# Mutating a minibinder against UreE

The target is the bacterial urease accessory protein UreE.

Target sequence: MVILTTRAEPGSSDARSLIDLSMTAEQREKARQLVEMADGHTLRLHLPRGSVLRPGDVLLSDTGEPVARIRAEPEPVYTLRADDPFALLRAAYHLGNRHVAMELAPDYLRIKPDHVLAHLIGHLGGLRIIDESAAFVPEKGAYMAHHYAH

Starting binder sequence: MSLFERIREVLRRRGLTLEEIKRLARRFAKKYGLEVLEGRKAVALYVEGLWLVSTKEGRREIFEEKRDAEAALR

The predicted pose of the binder on its target:
């Protein structure tokens, strides 16, 4: 069984016969797991605890060989768009205040579907909720327990 | 799973034609007593305080306000 223990440094990859691992955001949070591929082979992920895999990461075996590249598996999301950029900024503030895992982009936000949050977003006004399948890459800090000292 | 999420999952299935989506939406509306609005290219259901607007092209939008759902039907 192949064991993947580290990430390649950016720009150093030998991209020959890499296996694509298509993973949802939740799956990418599991630094230590068994992953079964479509052909029936399994890979063992054994990265440092607390590692969060990002799309584009190249994983190395315990012998240092590049083996796999992480892809974002399309998954159900709400994509938020607005004509007024301030509406997105306000939404990011209110969703962030509720500790919502959220993908940030200059012209959209993404969250996991949640009908309670859809009501909140509707009350803010000026936002369109698009219910679609897409890559979900939430902002890294959304998972951390770096909250304010009280 | 909430009723909204169950209906959403059914209506987002791939390969449904607009007429199939409308037929399913009408069935949900009748079964659960939901308000339904139909346009030429879309159908909207009011479920648990939200308008779920579905089109053939797989574009789905969610609105809280009826007038926004009506605009999306045009």
């Amino acid at each position: 069984m192949v064991i993947l223990t580290t990430r390649a440094e950016p720009g150093s990859s030998d991209a020959r016969s890499l296996i694509d691992l298509s993973m949802t955001a939740e799956q990418r949070e599991k630094a230590r797991q068994l992953v079964e591929m479509a052909d029936g082979h399994t890979l063992r992920l054994h990265l440092p605890r607390g590692s969060v895999l990002r799309p584009g990461d190249v994983l190395l075996s315990d012998t240092g060989e590049p083996v796999a590249r992480i892809r974002a598996e399309p998954e159900p999301v709400y994509t938020l768009r607005a004509d007024d950029p301030f509406a997105l900024l306000r939404a990011a503030y209110h969703l962030g205040n509720r500790h919502v895992a959220m993908e940030l982009a200059p012209d959209y936000l993404r969250i996991k579907p949640d009908h309670v949050l859809a009501h909140l977003i509707g009350h803010l006004g000026g936002l369109r909720i698009i219910d679609e399948s897409a890559a979900f890459v939430p902002e890294k800090g959304a998972y951390m327990a770096h909250h304010y000292a009280h | 799973m909430s009723l909204f999420e169950r209906i959403r999952e059914v209506l987002r299935r791939r390969g449904l034609t607009l007429e199939e989506i409308k037929r399913l939406a009408r069935r949900f509306a009748k079964k659960y007593g939901l308000e339904v609005l139909e346009g030429r290219k879309a159908v909207a259901l009011y479920v648990e305080g939200l308008w779920l607007v579905s089109t053939k092209e797989g574009r789905r939008e969610i609105f809280e306000e009826k007038r926004d759902a009506e605009a999306a039907l045009r």

Every structure and every effect on binding described here is a computer prediction, with no measurement behind it.

## Candidate 1: position 50

Basically, tyrosine in place of the binder's Leu50 pushes predicted binding downward. The mutation puts a larger, aromatic side chain on the third strand. Neither version settles into a reliable position on the target, so contacts cannot explain the drop. The starting design remains the template, the best design so far.

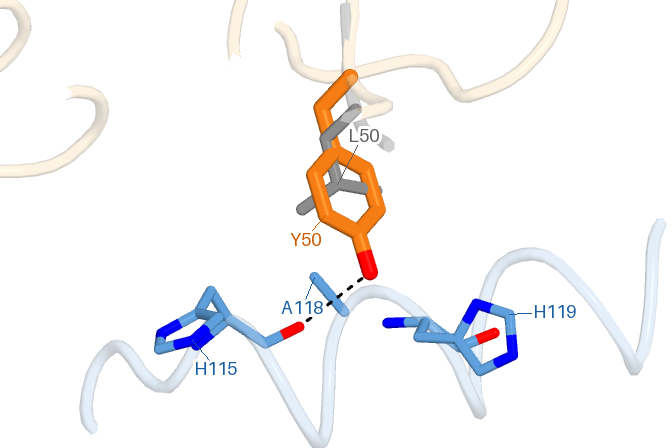
Tyrosine (orange) in place of Leu50 (gray), with the target's His115, Ala118 and His119 (blue). Throughout, dashed lines are the polar contacts of just the one model drawn; the text goes by what most predictions agree on, which may be fewer bonds.

## Candidate 2: positions 49 and 60

Leucine in place of Gly49, with tyrosine in place of Arg60, likely makes a looser binder than the template. A binder loop loses a flexible glycine and the fourth strand loses a positive charge. Placement stays uncertain, and neither mutation can be singled out. Both are dropped.

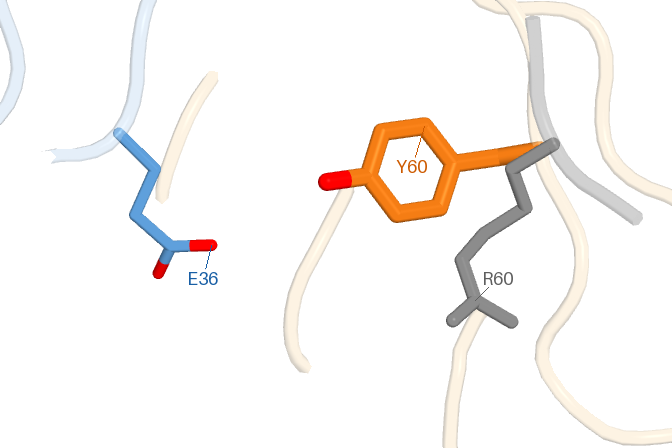
Tyrosine in place of Arg60, with the target's Glu36 and the old binder overlaid on the new pose.

## Candidate 3: position 2

With threonine in place of Ser2, the binder is predicted to hold the target about as tightly. Threonine adds a methyl group near the start of the chain and rests against the target's His115, where the template has no dependable placement. That contact brings no clear gain, so Ser2 stays.

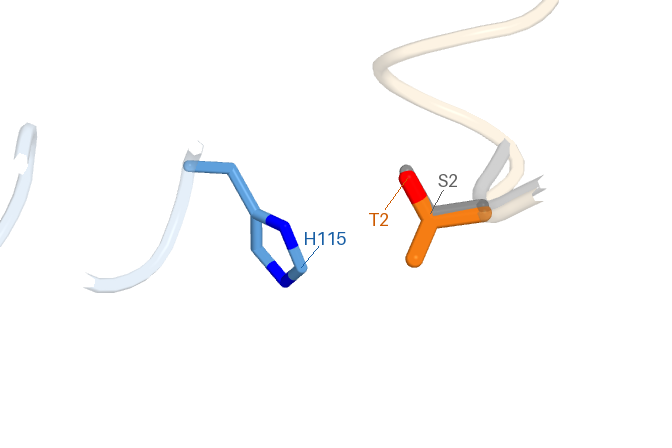
Threonine in place of Ser2, with the target's His115.

## Candidate 4: positions 8 and 62

When histidine in place of Arg8 and phenylalanine in place of Ile62 enter the template, predicted binding declines. Rings replace a long, charged side chain on the first helix and a branched one on the fourth strand. With no trustworthy pose, the cause stays open. Neither is kept.

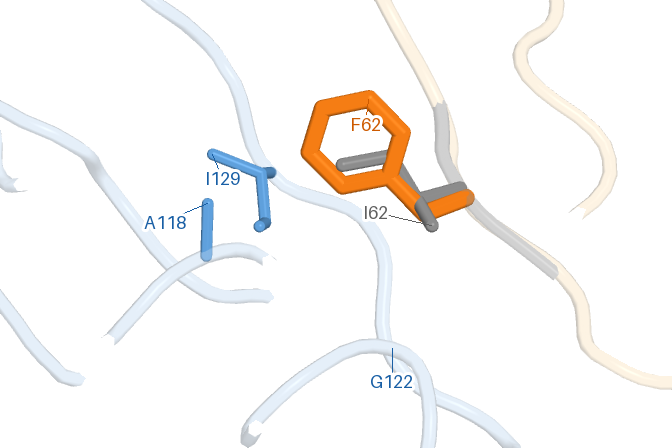
Phenylalanine in place of Ile62, with the target's Ala118, Gly122 and Ile129 and the old binder overlaid on the new pose.

## Candidate 5: positions 50 and 60

The form with tyrosine in place of Leu50 and glutamate in place of Arg60 is expected to grip the target less tightly. Glutamate reverses a charge on the binder's fourth strand, but tyrosine already does poorly alone, so the reversal need not be responsible. The pose remains unresolved, and the template stands.

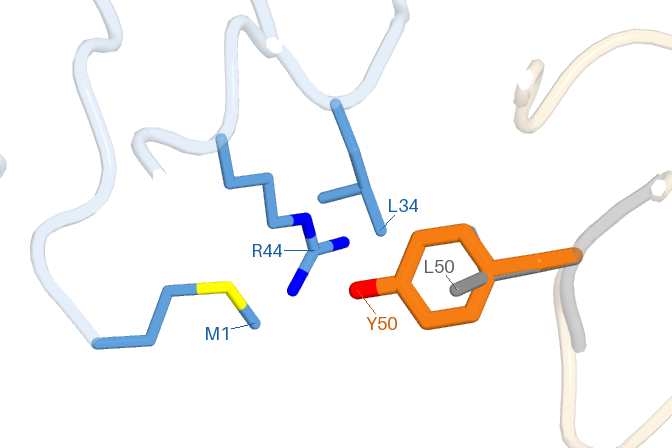
Tyrosine in place of Leu50, with the target's Met1, Leu34 and Arg44 and the old binder overlaid on the new pose.

## Candidate 6: positions 48 and 60

Arginine in place of Glu48, with leucine in place of Arg60, basically leaves predicted binding where it is. This candidate does find a pose. The backbone of Arg48, in a binder loop, hydrogen-bonds to the target's His119, while Leu60 lies against the target's Asp131 and pairs with it backbone to backbone. Such hydrogen bonds need no particular side chain. The pair is not carried forward.

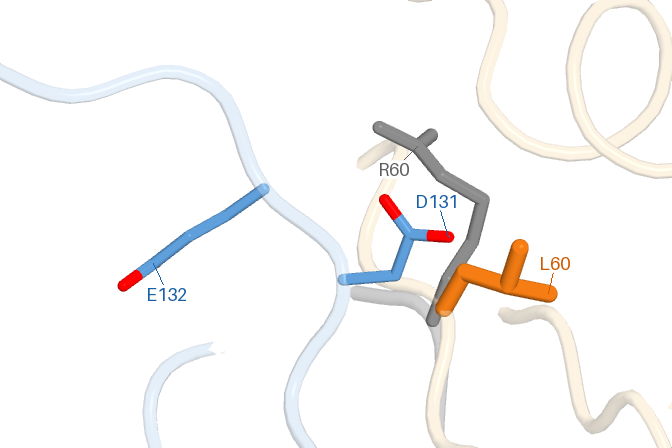
Leucine in place of Arg60, with the target's Asp131 and Glu132.

## Candidate 7: position 50

Phenylalanine in place of Leu50 likely makes the binder looser than the template. Phenylalanine is tyrosine without the hydroxyl, so the shared decline suggests that the ring itself fits this strand position poorly. There are no reliable contacts to confirm that. Leucine stays.

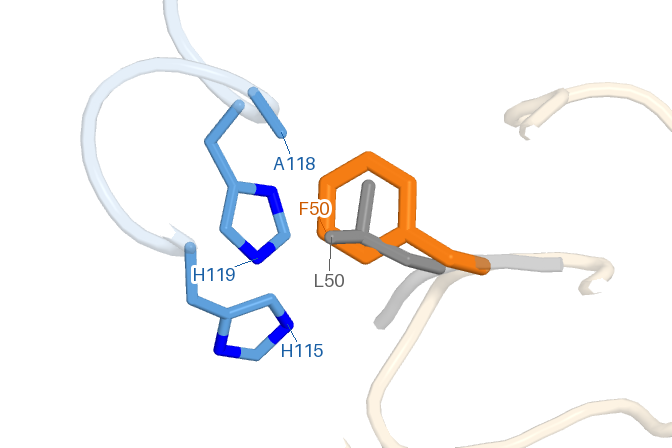
Phenylalanine in place of Leu50, with the target's His115, Ala118 and His119.

## Candidate 8: positions 48 and 50

With asparagine in place of Glu48 and glutamate in place of Leu50, the binder appears to bind less tightly in the prediction. A negative charge leaves the loop, and another replaces a hydrophobic side chain on the strand. Placement is again too uncertain to supply a reason, and both are discarded.

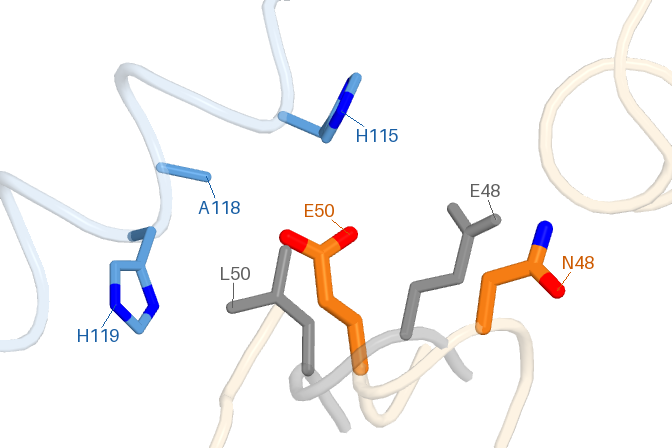
Glutamate in place of Leu50 and asparagine in place of Glu48, with the target's His115, Ala118 and His119.

## Candidate 9: position 16

When proline in place of Leu16 is introduced, predicted binding improves. The binder now has a defined pose, yet Pro16, in the loop after the first helix, makes no lasting contact with the target. Proline restricts the backbone, so it may help indirectly by steadying that loop. This becomes the template.

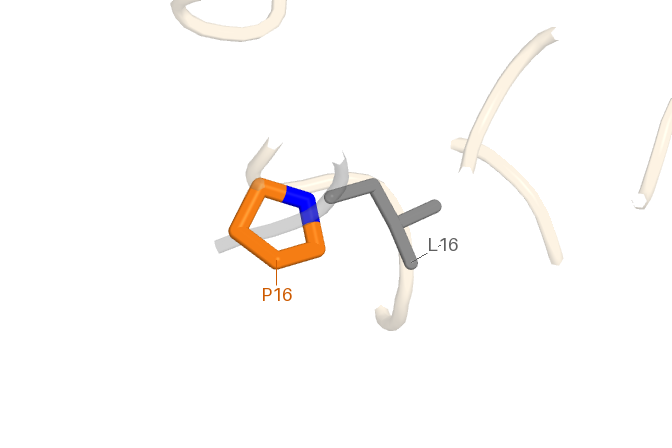
Proline in place of Leu16, with no target residue near enough to show.

## Candidate 10: positions 8 and 48

The form with lysine in place of Arg8 and arginine in place of Glu48 is predicted to grip far less tightly. In the template, Arg8 lies against the target's Pro113 and Asp131, forming a salt bridge with the latter, and the backbone of Glu48 hydrogen-bonds to the target's His119.

The candidate loses that defined pose. Lysine keeps arginine's charge but not its broad hydrogen-bonding tip, and position 48 flips charge. Either could matter, and neither is kept.

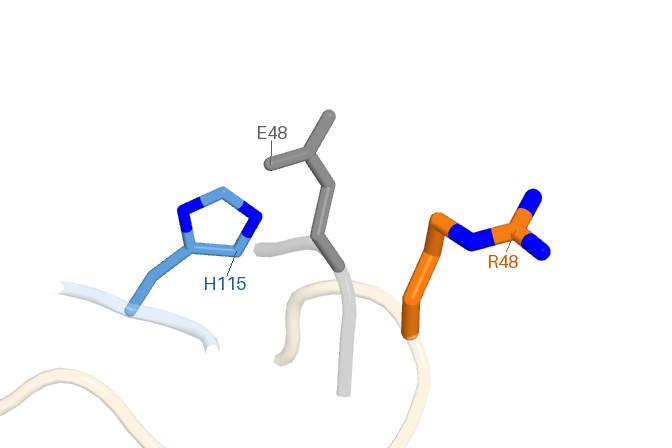
Arginine in place of Glu48, with the target's His115 and the variant overlaid on the template's pose.

## Candidate 11: positions 60 and 61

Basically, glutamine in place of both Arg60 and Glu61 pushes predicted binding downward. On the template's fourth strand, Arg60 forms a salt bridge and a backbone pairing with the target's Asp131, while Glu61 forms a salt bridge with the target's Arg128. Neutral glutamine can make neither bridge, which may be why the pose becomes uncertain. Both charges stay.

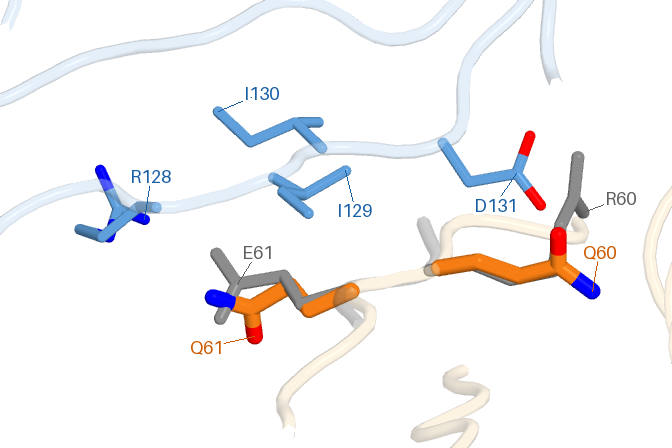
Glutamine in place of Arg60 and Glu61, with the target's Arg128 through Asp131 and the variant overlaid on the template's pose.

## Candidate 12: position 12

Methionine in place of Arg12 likely loosens binding relative to the template. Arg12, on the first helix, rests on the target's Pro76, whereas methionine lies against the target's Asp131. The binder's Ile62 also gains contact with Asp131, but its Arg60 loses the salt bridge there. Trading a charge pair for nonpolar contact plausibly suits this acidic residue poorly. Arg12 is retained.

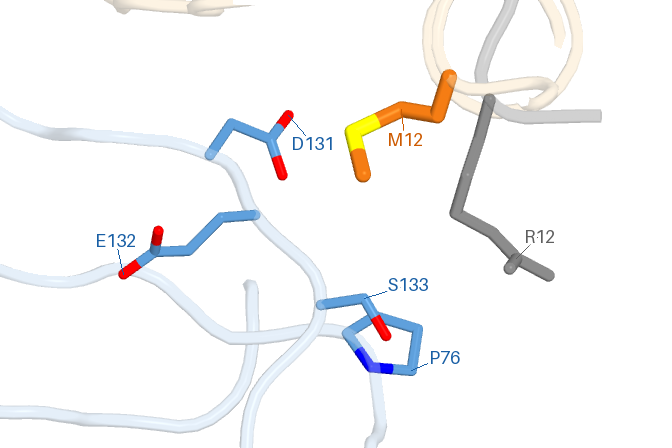
Methionine in place of Arg12, with the target's Pro76, Asp131, Glu132 and Ser133.

## Candidate 13: positions 8 and 71

With glutamine in place of Arg8 and glutamate in place of Ala71, the binder is predicted to bind far more tightly. Position 8 gives up its salt bridge to the target's Asp131 and its contact with Pro113. Glutamine's amide instead hydrogen-bonds to the target's Tyr78 and Asp131, and the residue nestles against Tyr78.

The binder's Arg12 now bridges to Asp131, and its Glu48 gains packing and a backbone hydrogen bond with the target's His115. Position 71, on the third helix, has no consistent target contact before or after. The contacts point toward Gln8, but the mutations are not tested separately. Both join the template.

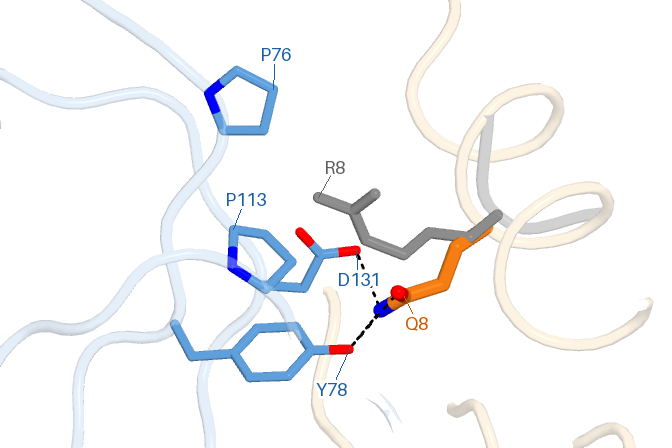
Glutamine in place of Arg8, with the target's Pro76, Tyr78, Pro113 and Asp131.

## Candidate 14: positions 12, 50 and 64

When the template takes asparagine in place of Arg12, lysine in place of Leu50 and arginine in place of Glu64, predicted binding declines sharply. In the template, Arg12 covers the target's Pro76 and Pro113 and bridges to Asp131. Leu50 sits against the target's His115, Ala118 and His119. Glu64, in a loop, rests on the target's Gly122 and hydrogen-bonds to the backbone of its His123.

No reliable pose survives. Asparagine is short and neutral, and lysine brings charge to a packed surface, but the blame cannot be divided. All are dropped.

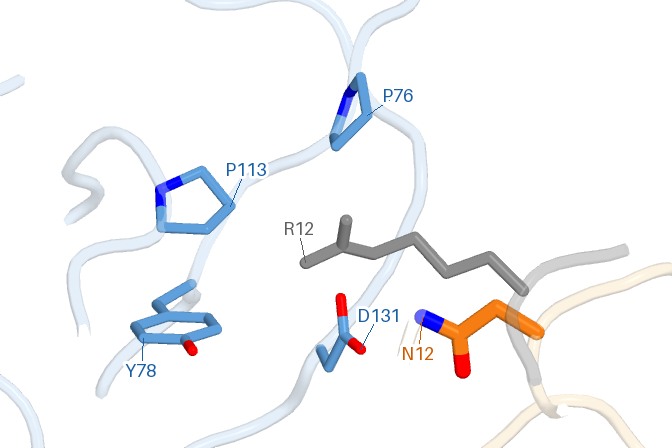
Asparagine in place of Arg12, with the target's Pro76, Tyr78, Pro113 and Asp131 and the variant overlaid on the template's pose.

## Candidate 15: position 49

The form with aspartate in place of Gly49 is expected to grip the target much less tightly. Either residue only grazes the target's His119, so contacts do not explain the loss. This binder loop may need a backbone shape that favors glycine, or may tolerate a second acid beside Glu48 poorly. Gly49 stays.

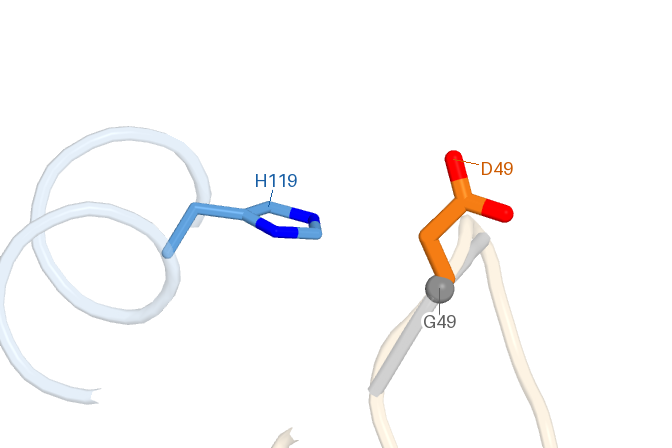
Aspartate in place of Gly49, with the target's His119.

## Candidate 16: positions 4, 5 and 50

Asparagine in place of Phe4, glutamine in place of Glu5 and arginine in place of Leu50 together push predicted binding steeply downward. On the template's first helix, Phe4 leans on the target's His115, while Glu5 just brushes that histidine and its neighbor Asp114. Leu50 also meets the helix carrying His115.

The candidate cannot be placed reliably. Losing both hydrophobic partners of that helix is a plausible cause, though no mutation is isolated. The template is unchanged.

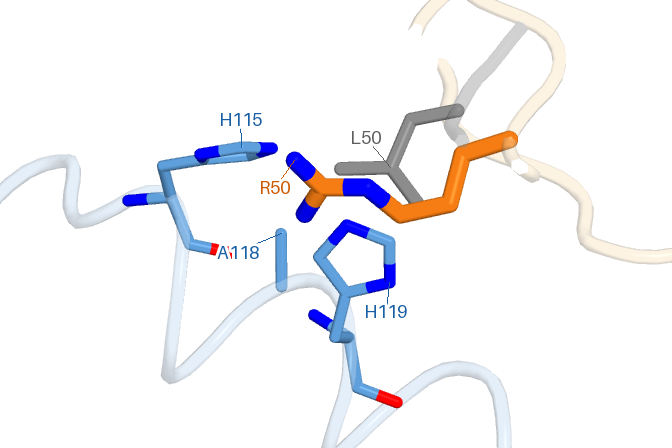
Arginine in place of Leu50, with the target's His115, Ala118 and His119 and the variant overlaid on the template's pose.

## Candidate 17: positions 5, 17 and 68

Aspartate in place of Glu5, asparagine in place of Thr17 and arginine in place of Asp68 likely make a tighter binder than the template. The shorter Asp5 still skims the target's His115 but no longer its Asp114, perhaps easing repulsion between acids. Loop position 17 has no persistent target contact in either form, and Arg68, on the third helix, only just reaches the target's Leu127 and Arg128.

The binder's Glu61 also gains packing against the target's Ile130. These modest shifts do not clearly explain the gain or credit any one mutation. All three are kept.

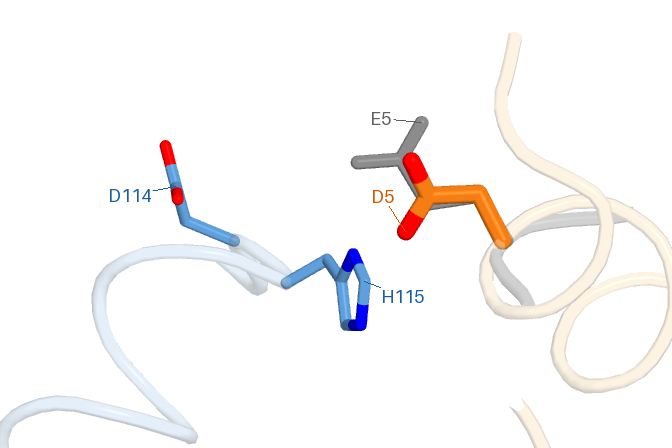
Aspartate in place of Glu5, with the target's Asp114 and His115.

## What UreE wants from a binder

Candidate 17 is the best design overall, with a confidently modelled interface and far better predicted binding than the start. It carries Asp5, Gln8, Pro16, Asn17, Arg68 and Glu71.

Final binder sequence: MSLFDRIQEVLRRRGPNLEEIKRLARRFAKKYGLEVLEGRKAVALYVEGLWLVSTKEGRREIFEEKRRAEEALR

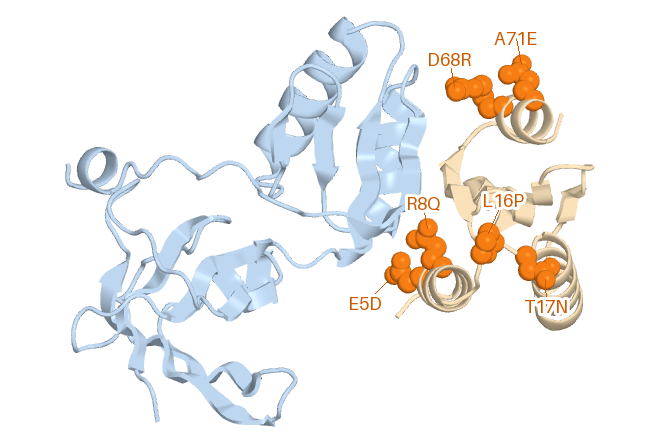
The final complex, with the target in pale blue, the binder in pale orange and side chains that differ from the start as orange spheres.

Along the target's strand from Arg128 to Asp131, the predictions favor backbone pairing supported by matching charges. The binder's Arg60 meets Asp131, its Glu61 meets Arg128, and its hydrophobic Ile62 pairs with Ile129 and rests on Tyr78. The binder's Arg59 packs against Ile130, although it sits near the like-charged Arg128. From the first helix, the favored pairing is a neutral amide at position 8, hydrogen-bonding to the target's Tyr78 and Asp131, and a long, positive arginine at 12, bridging to Asp131.

Against the target's helix, the predictions favor hydrophobic side chains, with the binder's Phe4 on His115 and its Leu50 on Ala118 and His119. The binder's Glu48 and Glu64 add hydrogen bonds along the same helix. Glycine at binder position 49 and proline at 16 are preferred, possibly for loop shape.

The predictions disfavor aromatic rings at binder position 50, aspartate at 49, methionine at 12, and neutralizing 60 and 61 together. Charged residues at 50 also look risky, though they are only tried alongside other mutations.